Designing a minibinder against copper resistance protein C

A methionine, with its flexible, sulfur-containing side chain, stands near the start of a methionine-rich loop in copper resistance protein C from Pseudomonas syringae pv. tomato. This protein was the target for a helical minibinder of 71 residues. All structures and effects on binding described here were predicted by computation, not measured in an experiment.

Target sequence: HPKLVSSTPAEGSEGAAPAKIELHFSENLVTQFSGAKLVMTAMPGMEHSPMAVKAAVSGGGDPKTMVITPASPLTAGTYKVDWRAVSSDTHPITGSVTFKVK

Starting binder sequence: SLAREFMRAVERTNNAQNDLIDRVERRFKAAGGGKLSREERRFLQLMVQAQQAWLRAMSEALEFLRRLLAQ

The predicted pose of the binder on its target:
């Protein structure tokens, strides 16, 4: 089963708006069955219901890497990437990464 | 509170914008055999850019409103 090994931005981090979000997995992904959604869950000082953020999901050249590219620069706030990873065993594993943008 | 009402309105508007963008994309693809032309991709990009610019403005307005209400 694929496991999330690391991400940029890292879980729980706070920093500048990333141009790309990278998720690094323990196994090669089957791209057509793997994916992610990017949501904003808070503006500065106010949590809110998840709001979808338009982003493209692609492979990172490395078959163990998933890249999420926001369609426009992210505004300050709290974001969550909800990901789904499928390897050759075809069993999907899901999870999330949360980070803040200043 | 007024800040909460403001944020709920922003959420509803953002959802409506997402729905519109999705509907336009689906109609373009249906008319084009599952593909988007260069001009159709540009139009969708403009919609997303406008949405994000609006959201940035609303975040700034919310921050200002919260300061006013704290006075």
């Amino acid at each position: 089963h694929p496991k999330l090994v690391s991400s940029t931005p890292a879980e729980g981090s706070e920093g500048a708006a990333p141009a790309k979000i990278e998720l690094h997995f323990s196994e090669n992904l089957v791209t057509q069955f793997s994916g992610a959604k990017l949501v904003m869950t808070a503006m500065p000082g106010m949590e809110h219901s998840p709001m979808a953020v338009k982003a493209a999901v692609s492979g990172g050249g490395d078959p163990k890497t998933m890249v999420i590219t926001p369609a426009s620069p992210l505004t300050a706030g709290t974001y969550k990437v909800d990901w789904r990873a499928v390897s050759s065993d075809t069993h999907p594993i899901t999870g999330s990464v949360t980070f803040k943008v200043k | 509170s007024l800040a909460r009402e403001f944020m709920r309105a922003v959420e509803r508007t953002n959802n409506a914008q997402n729905d519109l963008i999705d509907r336009v994309e689906r109609r373009f693809k249906a008319a084009g055999g599952g593909k988007l032309s260069r001009e159709e991709r540009r139009f969708l990009q403009l919609m997303v850019q406008a949405q994000q610019a609006w959201l940035r403005a609303m975040s700034e307005a919310l921050e200002f409103l919260r300061r006013l209400l704290a006075q």

The starting binder had no reliably predicted position on the target. Each design was made from the running best and compared with it, and its replacements were carried forward only if it became the new running best.

1. Arg4→His and Glu11→Gln in the binder's first helix, with Arg56→Leu in its second, lowered predicted affinity. Neither this design nor its parent could be placed reliably, so no contact explained the difference.

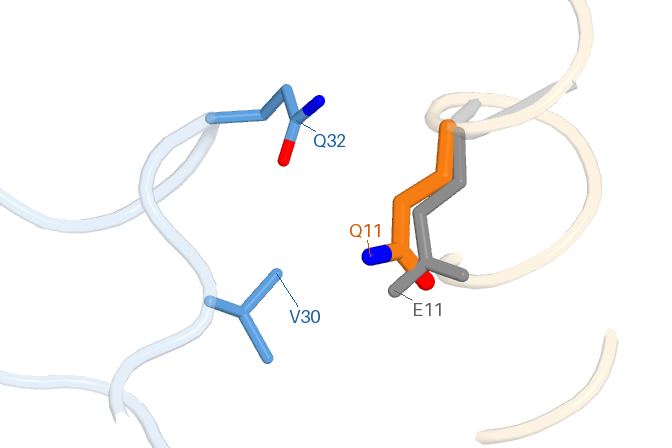
Glu11→Gln near target Val30 and Gln32, with the earlier binder overlaid on the new pose, the old side chain in gray, the new one in orange and target residues in blue. These views use one predicted model apiece and draw its polar contacts as dashes; the discussion ignores those that don't recur across predictions.

2. Gln52→Met, Leu55→Gln and Arg66→Lys, all in helix 2, were predicted to be deleterious. The binding position remained uncertain, leaving no structural basis for blaming any one replacement.

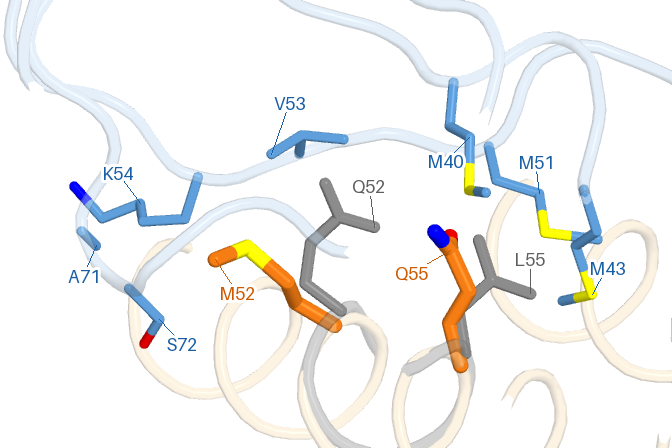
Gln52→Met and Leu55→Gln near target Met40, Met43, Met51 and Ser72, with the earlier binder overlaid on the new pose.

3. With Asn14→Tyr alone, in helix 1, predicted affinity was much higher, and this design became the running best. A defined interface appeared, in which Tyr14 lay against target Met51 and Ala52 and hydrogen-bonded to the Ala52 backbone. A large aromatic side chain with a polar group can both cover nonpolar surface and satisfy an exposed backbone, which probably anchored the binder.

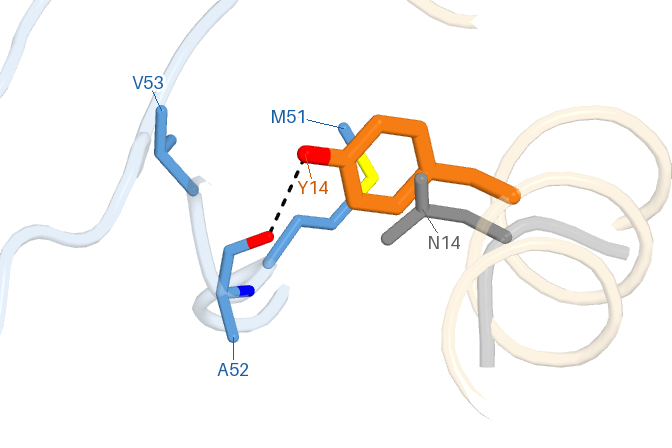
Asn14→Tyr beside target Met51, Ala52 and Val53.

4. Val48→Tyr in helix 2 gave lower predicted affinity. Both side chains touched target Lys54 and Ala71, but binder Asn18 and Ile21 lost their packing against that lysine, and its salt bridge passed from binder Asp22 to Glu25. The bulkier ring may have disturbed the fit of helix 1 around the lysine.

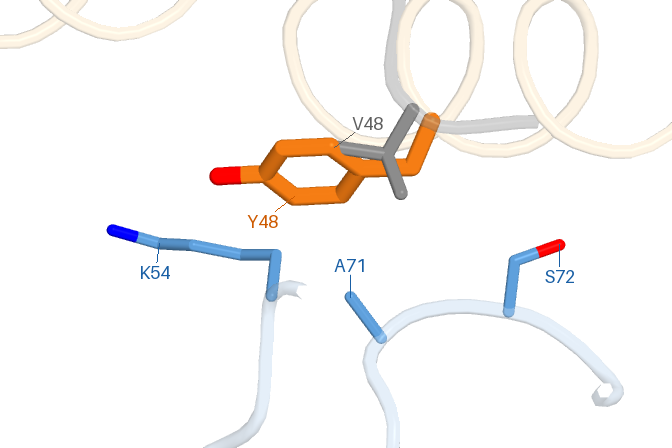
Val48→Tyr beside target Lys54, Ala71 and Ser72.

5. Glu11→Leu, Gln49→Thr and Arg56→Ser were together predicted to be neutral and were not kept. Leu11 still contacted target His48 and Met51, but lacked the glutamate's hydrogen bond to the Ser49 backbone. Position 49 remained peripheral, and Ser56 only grazed target Thr75, where arginine had rested. A new hydrogen bond from binder Gln52 to the backbone of target Pro73 may have helped offset these losses.

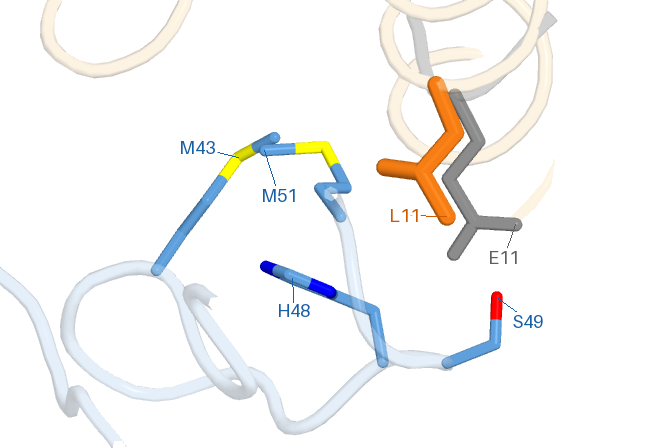
Glu11→Leu among target Met43, His48, Ser49 and Met51.

6. Glu11→Ile, Asn18→Tyr and Gln52→His made predicted affinity much lower. Ile11 gave up the hydrogen bond to the backbone of target Ser49, and Tyr18 the one to target Ala52, while His52 stayed against target Ser72. The salt bridge from binder Asp22 to target Lys54 also disappeared. Since design 5 had tolerated a similar loss at position 11, the change at 18 was a plausible cause, although it was not isolated.

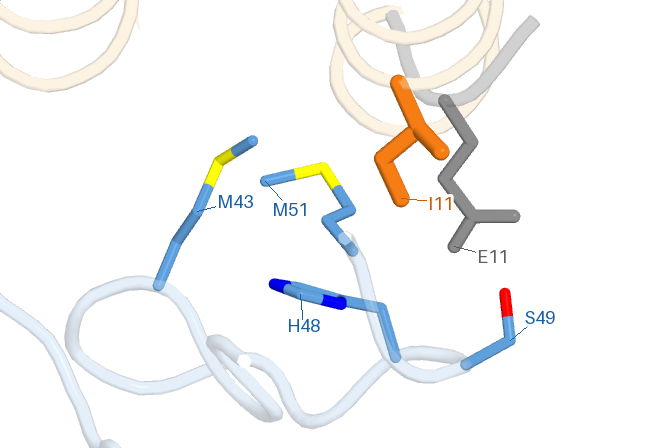
Glu11→Ile among target Met43, His48, Ser49 and Met51.

7. Ile21→Glu in helix 1 left predicted affinity essentially unchanged, and isoleucine stayed. Nonpolar contact with target Lys54 became a salt bridge. Lysine offers both a hydrocarbon stem and a charged tip, and here the two ways of engaging it appeared to be of similar value.

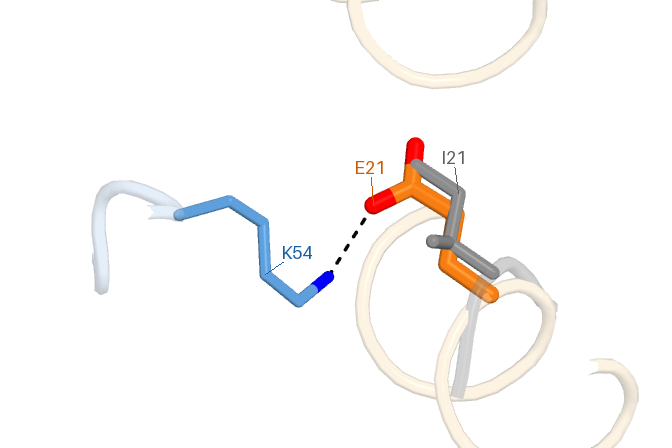
Ile21→Glu beside target Lys54.

8. The combination of Met7→Leu, Leu55→Phe and Met58→Gln was predicted to be deleterious. Position 7 still met target Met43, Met46 and His48, and position 55 still met target Met40, Met43 and Met51, while Gln58 lost a marginal contact. Elsewhere, binder Tyr14 no longer lay against target Ala52. Altered shapes among the methionines may have shifted the binder, but no single replacement could be held responsible.

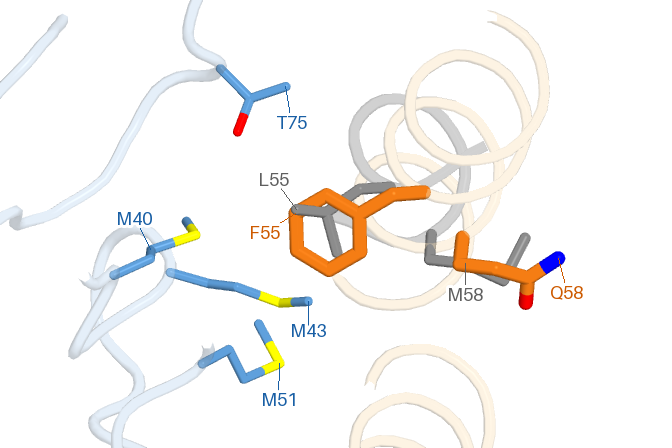
Leu55→Phe and Met58→Gln with target Met40, Met43, Met51 and Thr75.

9. Tyr14→Trp, Val48→Tyr and Ser59→Gly raised predicted affinity, and all three entered the running best. Trp14 retained the contact with target Met51 and the hydrogen bond to the Ala52 backbone, while its packing moved from Ala52 to Val53. Tyr48 kept valine's partners, and Gly59 largely withdrew from target Met43. Because Tyr48 alone had been unfavorable, the gain probably came from the broader indole ring, the room left by glycine, or both.

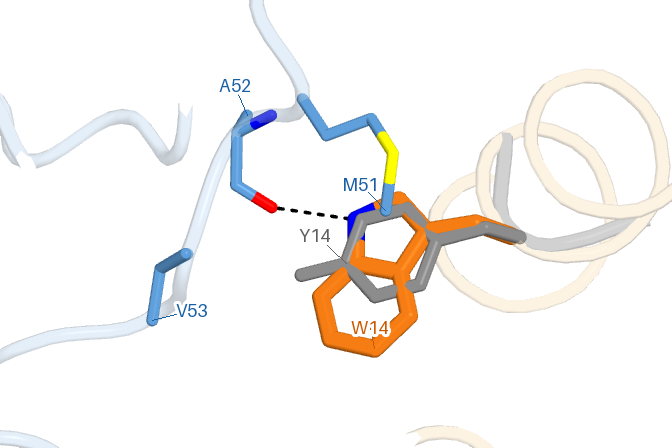
Tyr14→Trp beside target Met51, Ala52 and Val53.

10. After Met58→Trp in helix 2, predicted affinity was lower. Methionine had only brushed target Met43, and tryptophan found no consistent partner. Binder Gln45 also lost its hydrogen bond to the backbone of target Ala71, suggesting an indirect cost of the added bulk.

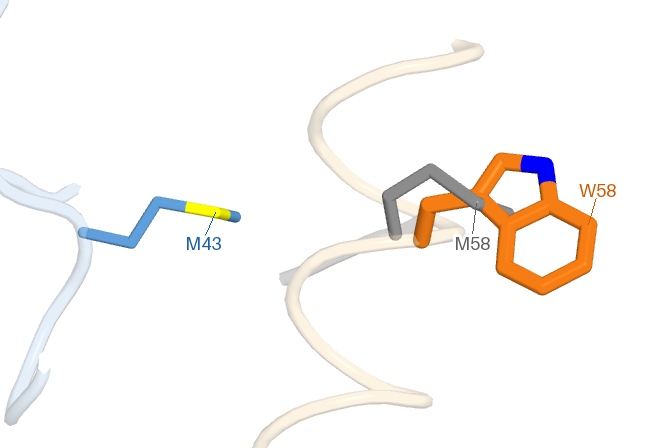
Met58→Trp with target Met43.

11. Leu55→Lys, Met58→Arg and Gly59→Ser were predicted to be strongly deleterious. The binder no longer had a dependable binding position. Leu55 had sat among target Met40, Met43 and Met51, where burying a charge should be costly. Lysine was therefore a likely cause, though the accompanying replacements may have contributed.

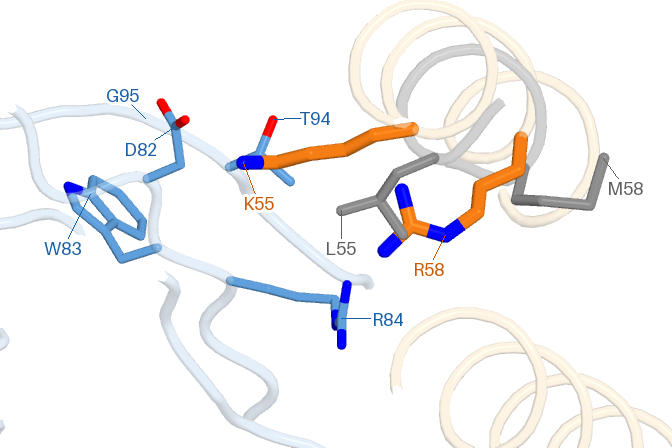
Leu55→Lys and Met58→Arg near target Asp82, Trp83 and Arg84, with the earlier binder overlaid on the new pose.

12. Glu11→Gln on its own was predicted to be neutral and was not adopted. Glutamine preserved the contact with target Met51 and the hydrogen bond to the Ser49 backbone, bonding also to that serine's side chain while losing target His48. The negative charge at this position thus seemed dispensable.

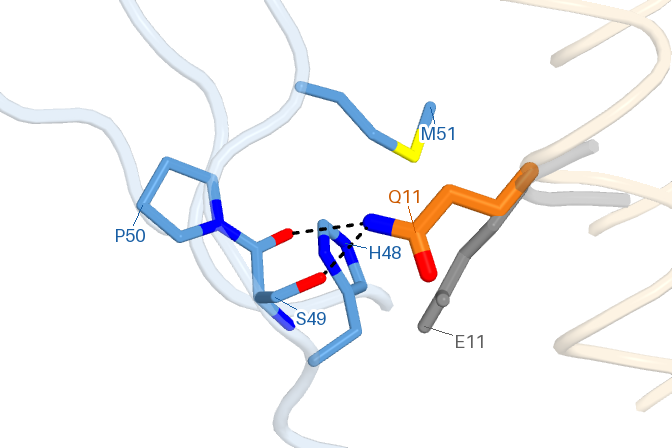
Glu11→Gln beside target His48, Ser49, Pro50 and Met51.

13. Trp14→Phe, Tyr48→Leu and Arg66→Lys gave much lower predicted affinity. Phe14 still touched target Met51, but lost Val53 and the hydrogen bond to the Ala52 backbone. Leu48 kept tyrosine's partners, and Lys66 hydrogen-bonded to the backbone of target Gly45, against which arginine had lain. Phenylalanine lacks the hydrogen-bond donor found in both tyrosine and tryptophan, a reasonable explanation that this triple replacement could not prove.

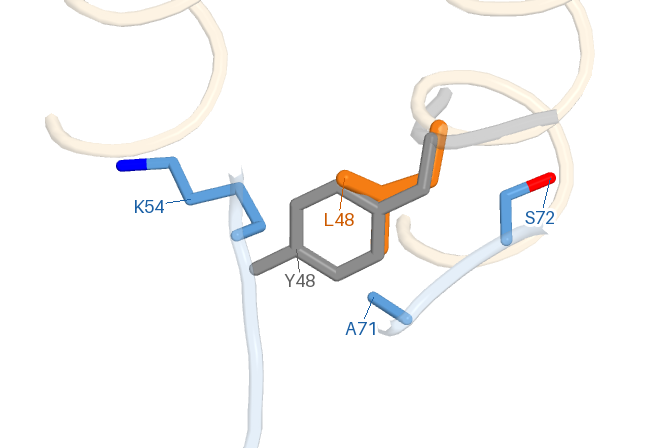
Tyr48→Leu beside target Lys54, Ala71 and Ser72.

14. With Glu25→Arg, Arg56→Asn and Leu62→Thr, predicted affinity fell sharply. Glu25 had formed a salt bridge with target Lys54, whereas arginine brought a positive charge close to it. Thr62 kept target Met46 but lost leucine's contact with Met43, and Asn56 still touched target Thr75. Charge repulsion and poorer nonpolar coverage may both have mattered.

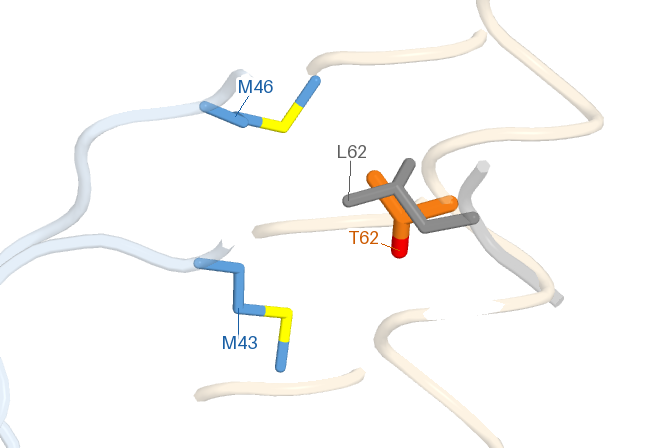
Leu62→Thr beside target Met43 and Met46.

15. Glu11→Thr, Glu25→Trp and Arg66→Leu were predicted to be highly deleterious. The old side chains had supplied a hydrogen bond to the backbone of target Ser49, a salt bridge to Lys54 and contact with Gly45, respectively. The new design could not be placed with confidence, so the separate effects were unresolved.

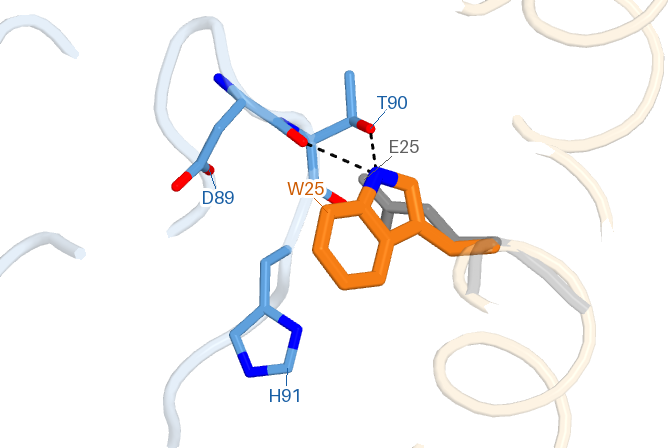
Glu25→Trp near target Asp89, Thr90 and His91, with the earlier binder overlaid on the new pose.

16. The design carrying Glu11→Met, Asn18→Thr and Tyr48→Gln had far lower predicted affinity. Met11 lay along the loop without hydrogen-bonding to target Ser49, Thr18 lost the bond to the backbone of target Ala52, and Gln48 no longer reached target Ala71. As in design 6, removal of Asn18 accompanied a large drop, suggesting that its amide suited this stretch of backbone.

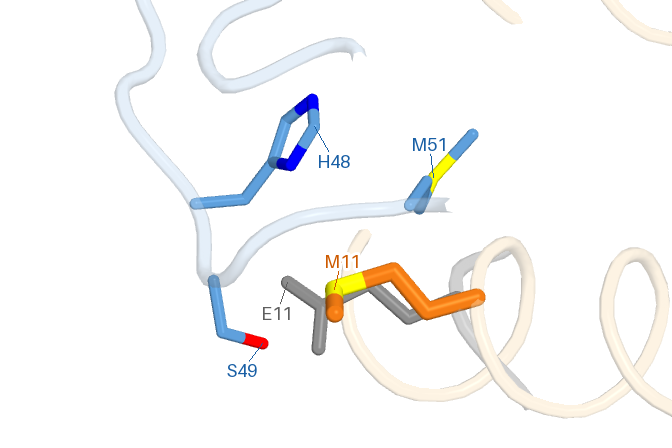
Glu11→Met beside target His48, Ser49 and Met51.

17. Tyr48→Val, Gln49→Arg and Gln52→Met were predicted to be beneficial and gave a new running best. Whereas Gln52 had touched target Ser72, Met52 lay against Leu74 and Thr75, a reasonable setting for a flexible nonpolar chain. Val48 kept target Lys54 and Ala71, and Arg49 remained at the margin. Binder Ile21 regained target Lys54, and binder Trp14 added packing against target Ala52. Both the new methionine and the removal of tyrosine's bulk could have helped.

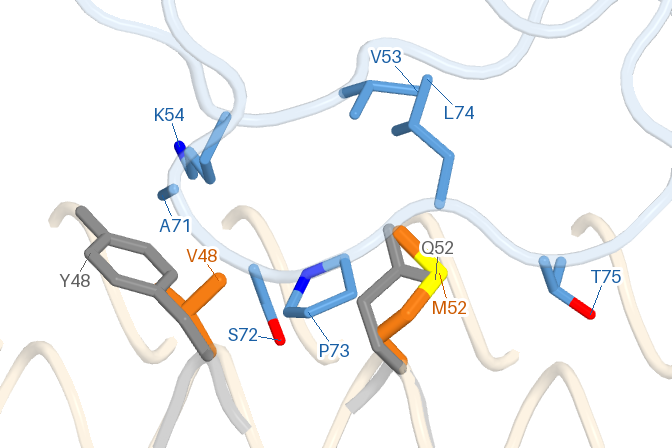
Gln52→Met and Tyr48→Val with target Lys54, Ala71, Ser72, Leu74 and Thr75.

18. Arg4→His, Met7→Trp and Arg66→Thr lowered predicted affinity. The arginines at 4 and 66 had hydrogen-bonded to the backbone of target Glu47 and Pro44, respectively, and their shorter successors did not. Trp7 kept methionine's partners, but binder Leu55 lost target Met43. Reduced reach toward the loop, perhaps with crowding by the indole, could account for the result.

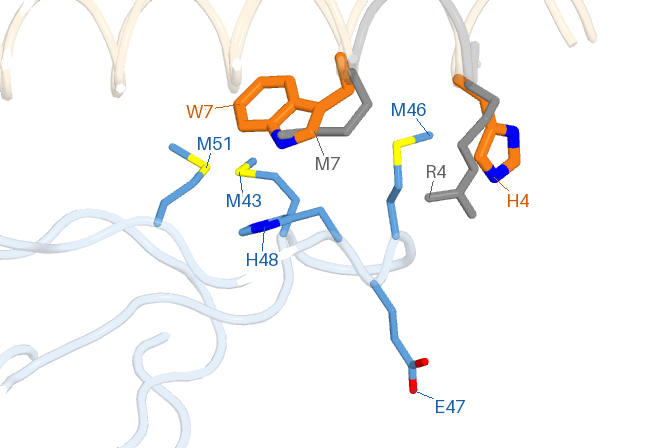
Met7→Trp and Arg4→His with target Met43, Met46, Glu47 and His48.

19. For Val48→Tyr, Gly59→Met and Arg66→Lys, predicted affinity was much lower. Met59 pressed against target Met43 and Pro44, where glycine had made little contact, and Lys66 lacked arginine's bond to the backbone of that proline. Although Tyr48 gained a backbone hydrogen bond to target Ser72, binder Trp14 lost its packing with target Ala52 and Val53, and binder Ile21 with target Lys54. Added bulk on helix 2 may have displaced helix 1.

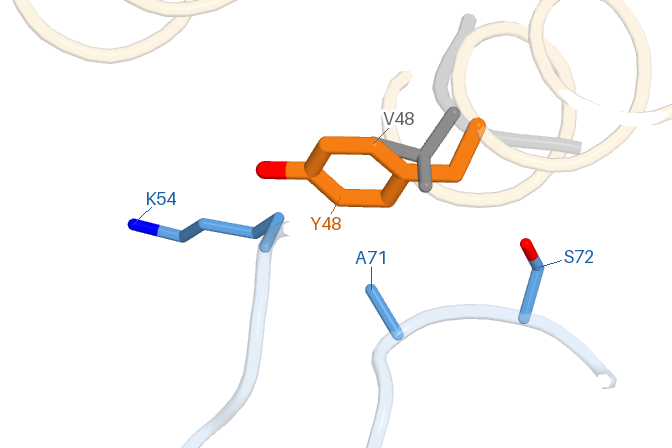
Val48→Tyr with target Lys54, Ala71 and Ser72.

Design 17 was the best overall, with a confidently modelled interface and much higher predicted affinity than the starting binder. Its net replacements were Asn14→Trp, Gln49→Arg, Gln52→Met and Ser59→Gly.

Final binder sequence: SLAREFMRAVERTWNAQNDLIDRVERRFKAAGGGKLSREERRFLQLMVRAQMAWLRAMGEALEFLRRLLAQ

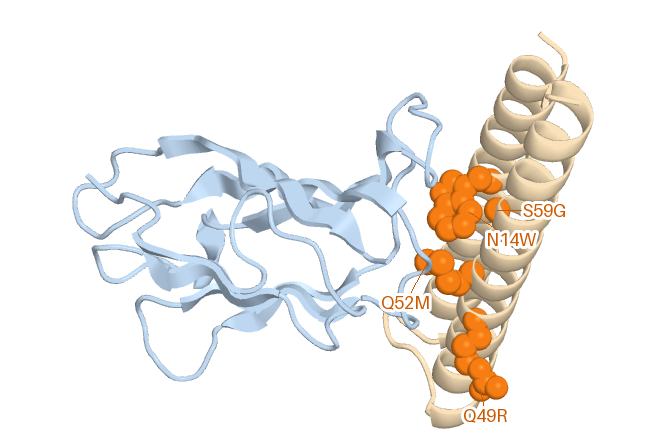
The final complex, with the target in pale blue, the binder in pale orange and side chains that differ from the start as orange spheres.

The predictions favored, above all, an aromatic side chain with a hydrogen-bond donor at binder position 14, covering target Met51 and bonding to the Ala52 backbone, with binder Asn18 alongside. The target's methionines were matched by nonpolar binder residues, Met7, Leu55 and Leu62, while binder Met52 extended the interface to target Leu74 and Thr75. Target Lys54 was accommodated by binder Ile21 and Val48 with an acidic partner at 22 or 25. Long arginines at binder positions 4 and 66 reached the loop backbone, and position 11 accepted glutamate or glutamine equally well.

The predictions disfavored tyrosine at binder position 48 and tryptophan at 58, each tested alone. On the less direct evidence of combined replacements, they also argued against a charge at 55, a positive residue beside target Lys54, a bulky side chain at 59, and loss of the hydrogen bonds from binder positions 14 and 18 to the target backbone.